A tyrosine set in a glycine-rich loop is the most distinctive feature of this site on a DUF1579 domain-containing protein from Alphaproteobacteria. Its ring offers a surface to pack against, while the glycines around it leave backbone open for hydrogen bonding. The binder is a 73-residue minibinder. All structures and binding effects described here come from modelling, and none is an experimental result.

Target sequence: MKIWFLAKIALLTTLTAATAAEPAPSPACSDAAFRAFDFWVGDWSVANAQSGEVSGENRIETIHDGCALRESWSGADGVKGESLTYYDPIDRKWRQRWVSGGYGGYALNLEGAAEEEGRMTLEGAAHFYARAQSVDMRITWKRAGINALDQVFETRDPQSGEWKIWYQGDYARKGSN

Starting binder: MKLRFILTEEAANGTIKAKLFDDDGNFLDEIDVYVNAKKKGNKANVSLLLFVDDVPYKKSAFVPLDEVVEIEV

Predicted complex (target, then binder):
Amino acid sequence: MKIWFLAKIALLTTLTAATAAEPAPSPACSDAAFRAFDFWVGDWSVANAQSGEVSGENRIETIHDGCALRESWSGADGVKGESLTYYDPIDRKWRQRWVSGGYGGYALNLEGAAEEEGRMTLEGAAHFYARAQSVDMRITWKRAGINALDQVFETRDPQSGEWKIWYQGDYARKGSN
Amino acid sequence: MKLRFILTEEAANGTIKAKLFDDDGNFLDEIDVYVNAKKKGNKANVSLLLFVDDVPYKKSAFVPLDEVVEIEV
């Protein structure tokens, strides 16, 4: 007499109530305001706007999860320089610190805002170490297409208060021609 | 304005004396000019920084070494 045990498999479906998960934190520096200067990101050949001669190469990288831009300049004259550029959402300003060994050492300390899409203006002091000179400087970046950008450096004449062009560069994205 | 100078290998990446002329060719002054240079054969890629009446001027050029050079500023 063979006794067959029919094991009833009771499928215990445990319905775990989904606990309300905390929202995933937003990625660092992801608000649209942090992307206002992304048109400067890339590898560029830079030429003097008046002569058309190459001034140098500039690499701009997004760093620290999009919280800053790193600039690495290599001049045709053998001069190098670097900057850190970032947006502060507390006072809604963009800031740049530039340092270079060019001209016996100089630094820029600039702040400002995106004026419109594809246009950034920063203003502050340029300190030229070998000349012991401080100059009011304003820099405007303007996108001129996906592969092109204009950069104008202006200095303020201390006597007239008028802004005048100190340097203008034409950026062309490397590998786009 | 025009700037007249001679660039030697020894004077590159330092201060040189240069003669400054107005647009009419009148001599204005002999001034200090800071030069950054990268040699390429008998020429150099240069950038110049000078101050005239506390106004900074920047100029880039490709200039011969050991010759009189005149450039617009």

That tyrosine is the target's Tyr103. On one side of it lie Ala76 and Asp77, and on the other a largely hydrophobic patch of Phe128, Val135 and Trp166, bordered by Arg131 and Gln133. The binder meets this surface with its third, fourth and fifth strands. Each step makes one or more replacements in the baseline, meaning the best design so far, and is compared with it.

Step 1, Y34W/N45F/V46F, is predicted to leave binding about the same. On the binder's third strand, Trp34 covers the target's Tyr103, Gly104 and Ala130 as the tyrosine did, but lacks its hydrogen bond to the Gly104 backbone. Phe45 extends its reach from the target's Ala76 to Asp77, and position 46 stays marginal. The extra aromatic bulk brings no net benefit, so the baseline stands.

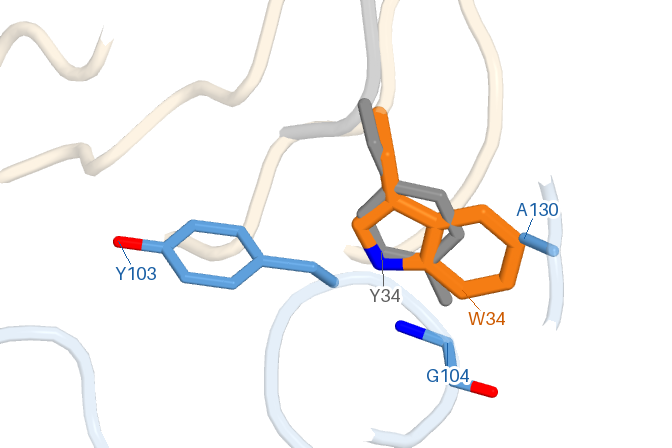
Y34W beside the target's Tyr103, Gly104 and Ala130, with the old side chain in gray, the new one in orange and target residues in blue. Throughout, dashed lines are the polar contacts of just the one model drawn; a bond that most other predictions lack is treated as absent in the text.

In step 2, L50E/F51V/D54L is predicted to diminish binding sharply. The model cannot place this binder reliably, so there are no new contacts to read. In the baseline, Phe51 on the fourth strand rests against the target's Phe128, Arg131, Gln133 and Val135, whereas Leu50 and Asp54 only graze the surface. Losing that ring is a plausible cause, though the replacements cannot be separated.

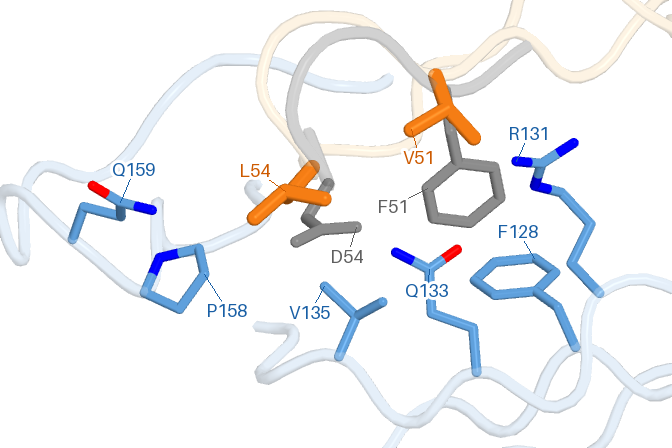
F51V and D54L, with the target's Phe128, Arg131, Gln133, Val135, Pro158 and Gln159.

Step 3 is S47I alone, and predicted binding drops steeply. The binder's Ser47, on the fourth strand, sits against the target's Asp77 and Tyr103 and hydrogen-bonds to the aspartate. Isoleucine touches both but has no hydroxyl to offer. The binder's Leu49 also loses contact with Trp166, and Lys58 loses its hydrogen bond to Tyr103, suggesting that the larger side chain disturbs the surrounding fit.

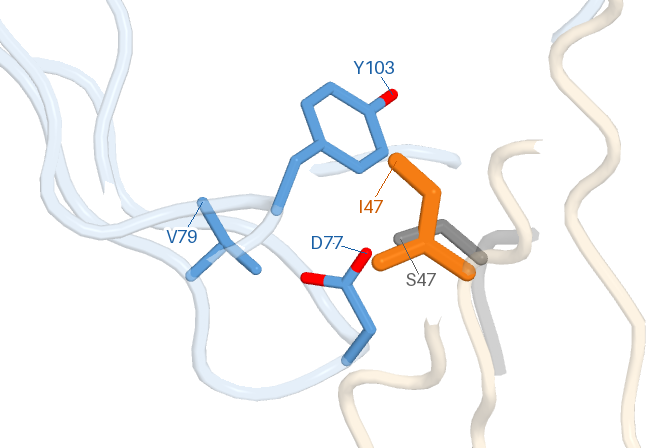
S47I among the target's Asp77, Val79 and Tyr103.

A large loss of binding is predicted for step 4, L48P/F51D/D54N. Again no dependable bound arrangement emerges. Aspartate at binder position 51 would put a charge where a ring met the target's Phe128 and Val135, and proline at 48 removes a backbone NH from the fourth strand. Either could be damaging, and the part played by Asn54 is unknown.

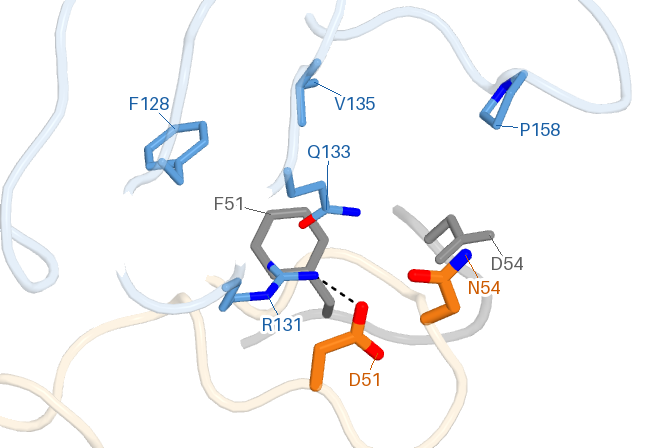
F51D and D54N near the target's Phe128, Arg131, Gln133, Val135 and Pro158.

L49P/F51Y/A61V, step 5, is expected to diminish binding greatly. The binder's Leu49 normally bridges the target's Tyr103, Phe128 and Trp166, and a mid-strand proline probably compromises both that packing and the strand itself. Ala61 hardly meets the target. With no trustworthy model of this complex, the result does not show whether tyrosine alone would be tolerated at 51.

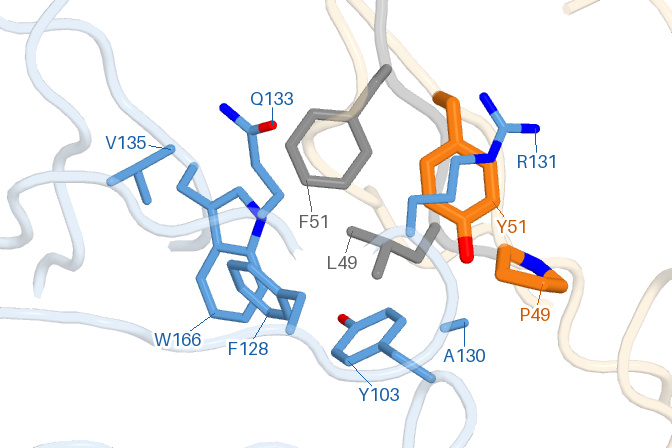
F51Y and L49P, with target residues including Tyr103, Phe128, Val135 and Trp166.

Step 6 tries N45I, with little change in predicted binding. Isoleucine at this fourth-strand position touches the target's Ala76 and Asp77, where asparagine reached only Ala76, while the binder's Ser47 stops packing against Tyr103. As with the phenylalanine in step 1, more hydrophobic surface here earns no clear advantage. The starting design remains the baseline.

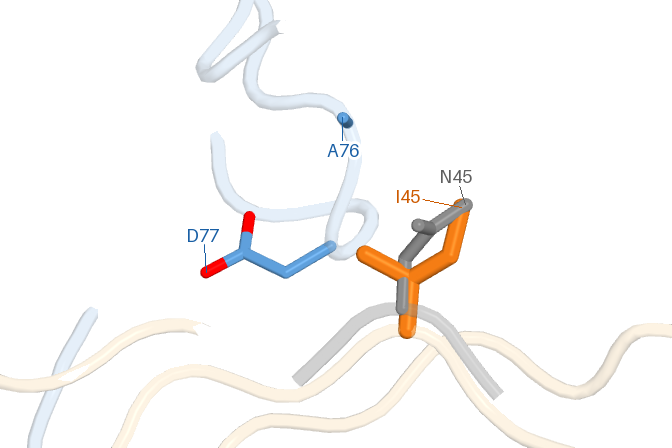
N45I next to the target's Ala76 and Asp77.

In step 7, N36S is predicted to boost binding. On the binder's third strand, serine keeps the asparagine's hydrogen bond to the target's Tyr103 backbone but gives up its packing against Asp77 and Val79. Farther away, the binder's Asp54 gains a salt bridge with Arg131 and a backbone hydrogen bond to Gln133, and Tyr34 shifts from Gly104 toward Arg131. The shorter side chain may let the binder settle differently. Ser36 joins the baseline.

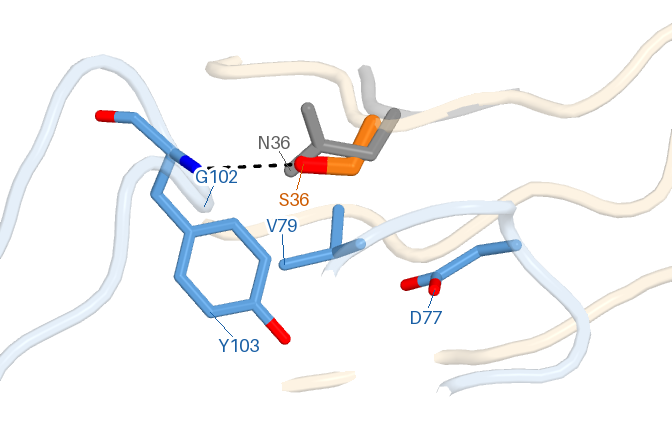
N36S with the target's Asp77, Val79, Gly102 and Tyr103.

D54T, in step 8, is predicted to diminish binding severely. In this baseline, Asp54 links the loop between the binder's fourth and fifth strands to the target's Arg131 and Gln133. Threonine loses both links and leans on Pro158 instead. A neutral side chain cannot replace the charge pairing with arginine, which probably accounts for part of the loss.

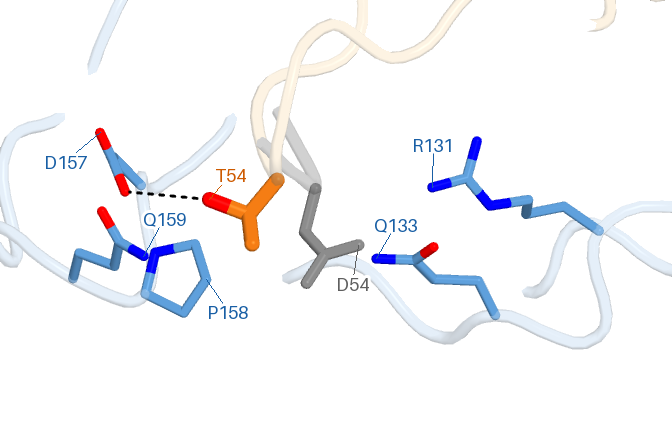
D54T among the target's Arg131, Gln133, Asp157, Pro158 and Gln159.

Step 9 brings S47K and a large fall in predicted binding. The binder's new lysine forms a salt bridge with the target's Asp77 and still touches Tyr103, yet Tyr34 loses contact with Arg131 and Val55 with Asp157. Since both isoleucine and lysine fare badly here, the likely requirement is a small side chain, and complementary charge does not make up for size.

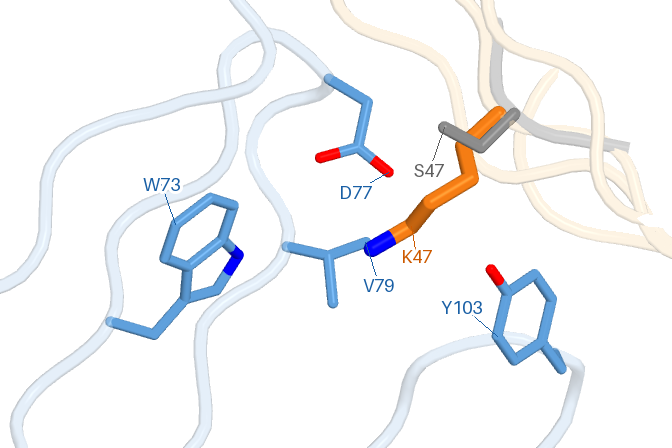
S47K beside the target's Trp73, Asp77, Val79 and Tyr103.

With P56F in step 10, predicted binding holds roughly level. On the binder's fifth strand, phenylalanine keeps the proline's contacts with the target's Val135 and Trp166 and trades Thr155 for Phe128. The binder's Asn13 gains hydrogen bonds to the backbone of Gly101, Tyr103 and Gly104. However, Phe51 withdraws from Phe128 and Arg131, and Ser36 loses its bond to Tyr103. The gains and losses seem to cancel, and the replacement is not kept.

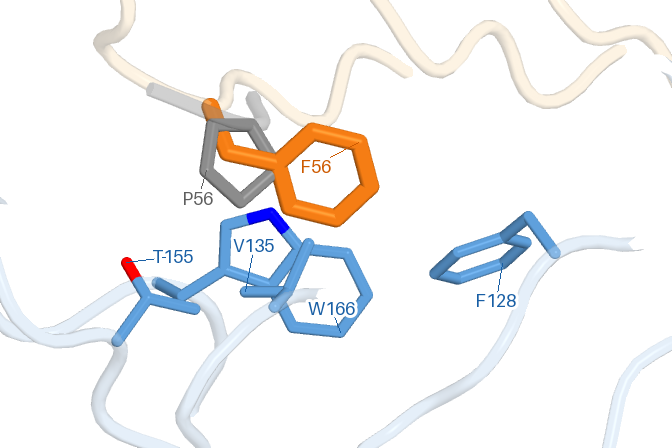
P56F against the target's Phe128, Val135, Thr155 and Trp166.

Step 11, D54K, is predicted to diminish binding. Lysine in this binder loop only brushes the target's Gln133 and Pro158, and the salt bridge and backbone hydrogen bond made by Asp54 are gone. A positive charge is a poor partner for Arg131, but the loss is smaller than with threonine, so charge alone cannot explain the results here.

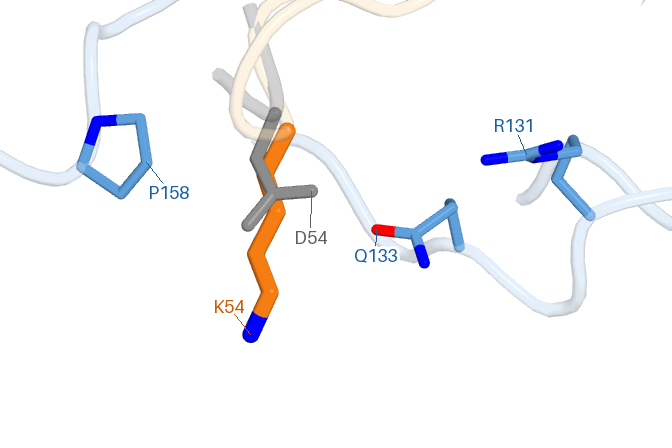
D54K near the target's Arg131, Gln133 and Pro158.

For step 12, L50F/V55I/P56F, the prediction is a boost in binding. The binder's Phe56 and Asn13 make the same new contacts as in step 10, with the same losses at Phe51 and Ser36. Ile55 lies against the target's Asp157 as valine did, and Phe50 has no consistent contact with the target. Because P56F alone was neutral, the gain appears to need one or both of its companions, although the contacts do not reveal why. All three enter the baseline.

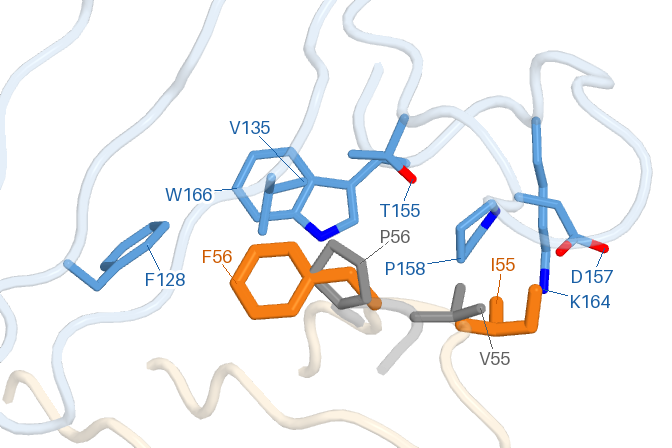
P56F and V55I, with target residues including Phe128, Val135, Asp157, Lys164 and Trp166.

Step 13 combines S36F/N45R/F56P and is predicted to diminish binding substantially. The binder's Ser36, by now hydrogen-bonded to the target's Asp77 backbone, gives way to a ring lying against Gly78, Val79 and Gly102. Arg45 forms a salt bridge with the target's Glu53, while Pro56 gives up Phe128 and Trp166. The binder's Asn13 also loses its hydrogen bonds to the tyrosine loop. Crowding at 36 and thinner packing at 56 are both possible causes.

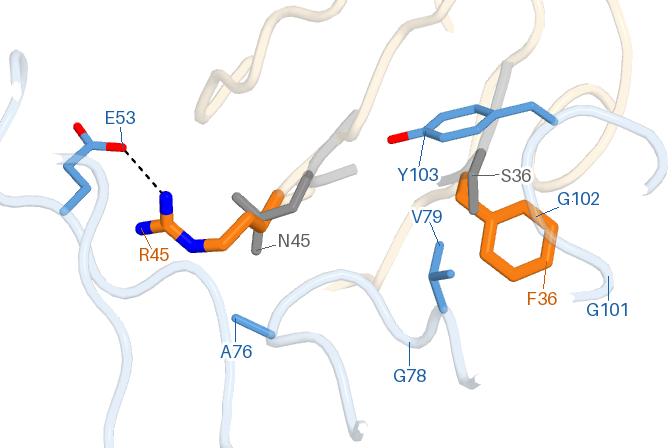
S36F and N45R, with target residues including Glu53, Ala76, Gly78, Val79 and Gly102.

Predicted binding falls heavily in step 14 with R4K/G14K/T15E. Glu15, on the binder's second strand, gains a salt bridge with the target's Arg131, and neither new lysine holds a contact with the target. Meanwhile the binder's Asn13 lets go of the Gly101, Tyr103 and Gly104 backbone. Gly14 may permit a loop shape that positions Asn13, but no step tests it alone.

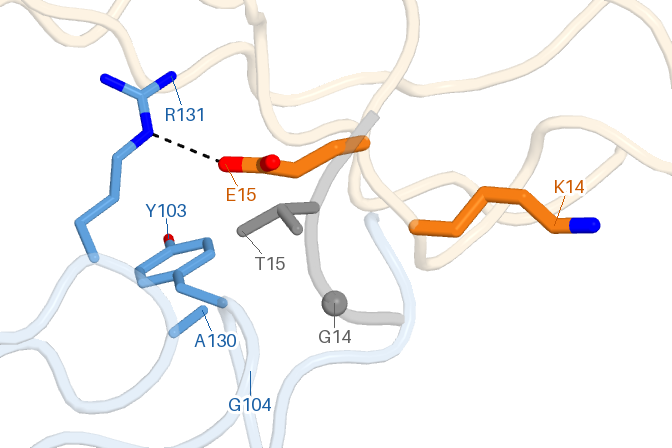
T15E and G14K near the target's Tyr103, Gly104, Ala130 and Arg131.

Step 15 returns to D54T on the current baseline, where it is predicted to diminish binding, though less than in step 8. The binder's Asp54 now rests on the target's Pro158, with no salt bridge to lose. Threonine adds a hydrogen bond to Asp157 and contact with Gln159, but the distant Asn13 again loses its bonds to the tyrosine loop. Aspartate may help shape the binder's own loop, which would fit every substitution tried here.

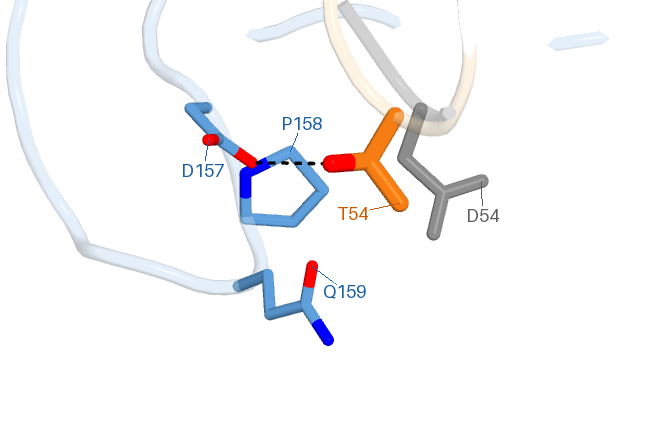
D54T with the target's Asp157, Pro158 and Gln159.

In step 16, T15I is predicted to boost binding. The binder's Thr15 only skims the target's Ala130 and Arg131, whereas isoleucine packs against both, presumably using the alanine methyl and the hydrocarbon stretch of the arginine. The binder's Lys17 also no longer sits close to the like-charged Arg131. Ile15 is carried forward.

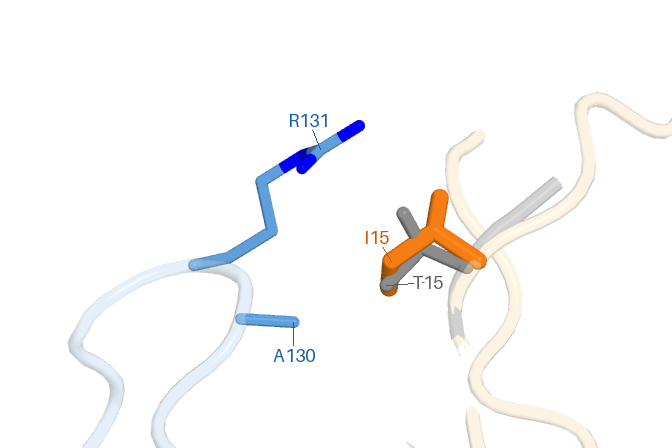
T15I against the target's Ala130 and Arg131.

The best design overall carries T15I/N36S/L50F/V55I/P56F. It is predicted to bind far better than the starting design, and its interface is modelled with confidence.

Final binder: MKLRFILTEEAANGIIKAKLFDDDGNFLDEIDVYVSAKKKGNKANVSLLFFVDDIFYKKSAFVPLDEVVEIEV

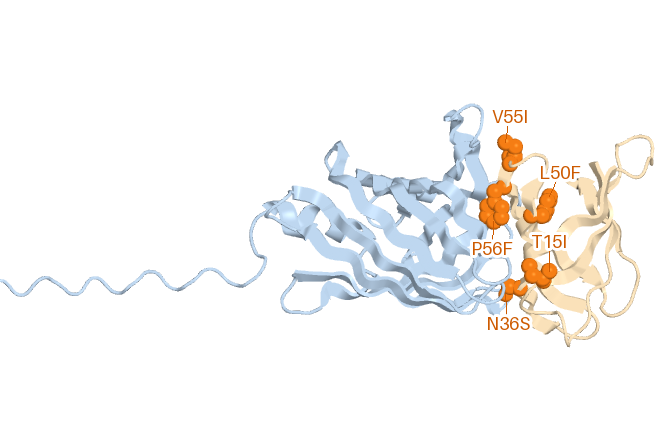
The whole final complex, with the target in pale blue, the binder in pale orange and the side chains that differ from the start as orange spheres.

For this target, the predictions favor small polar side chains near Asp77 and Tyr103. Serine suits binder positions 36 and 47, where it hydrogen-bonds to the Asp77 backbone and to that same aspartate respectively, while the binder's Ala37 and Lys38 pair with the Asp77 backbone. The binder's Asn13 engages the backbone of the tyrosine loop, and Tyr34 spans Tyr103, Phe128, Arg131 and Gln133.

The target's Phe128, Val135 and Trp166 are best covered, in these models, by hydrophobic side chains such as the binder's Leu49, Phe51 and Phe56, the last accompanied by Phe50 and Ile55. Lys58 adds packing against Trp166 and Tyr167. Beside the target's Arg131, the predictions favor isoleucine at binder position 15, with Asp32 supplying a salt bridge. Aspartate is the preferred residue at 54, while position 45 gains little from hydrophobic bulk.

The modelled results argue against larger side chains at 47 and, less directly because those replacements came in groups, against prolines in the fourth strand, loss of the ring at 51 and bulk at 14 or 36. They also caution against trusting a new salt bridge, since the designs that gain one through Lys47, Arg45 or Glu15 are all predicted to bind far worse.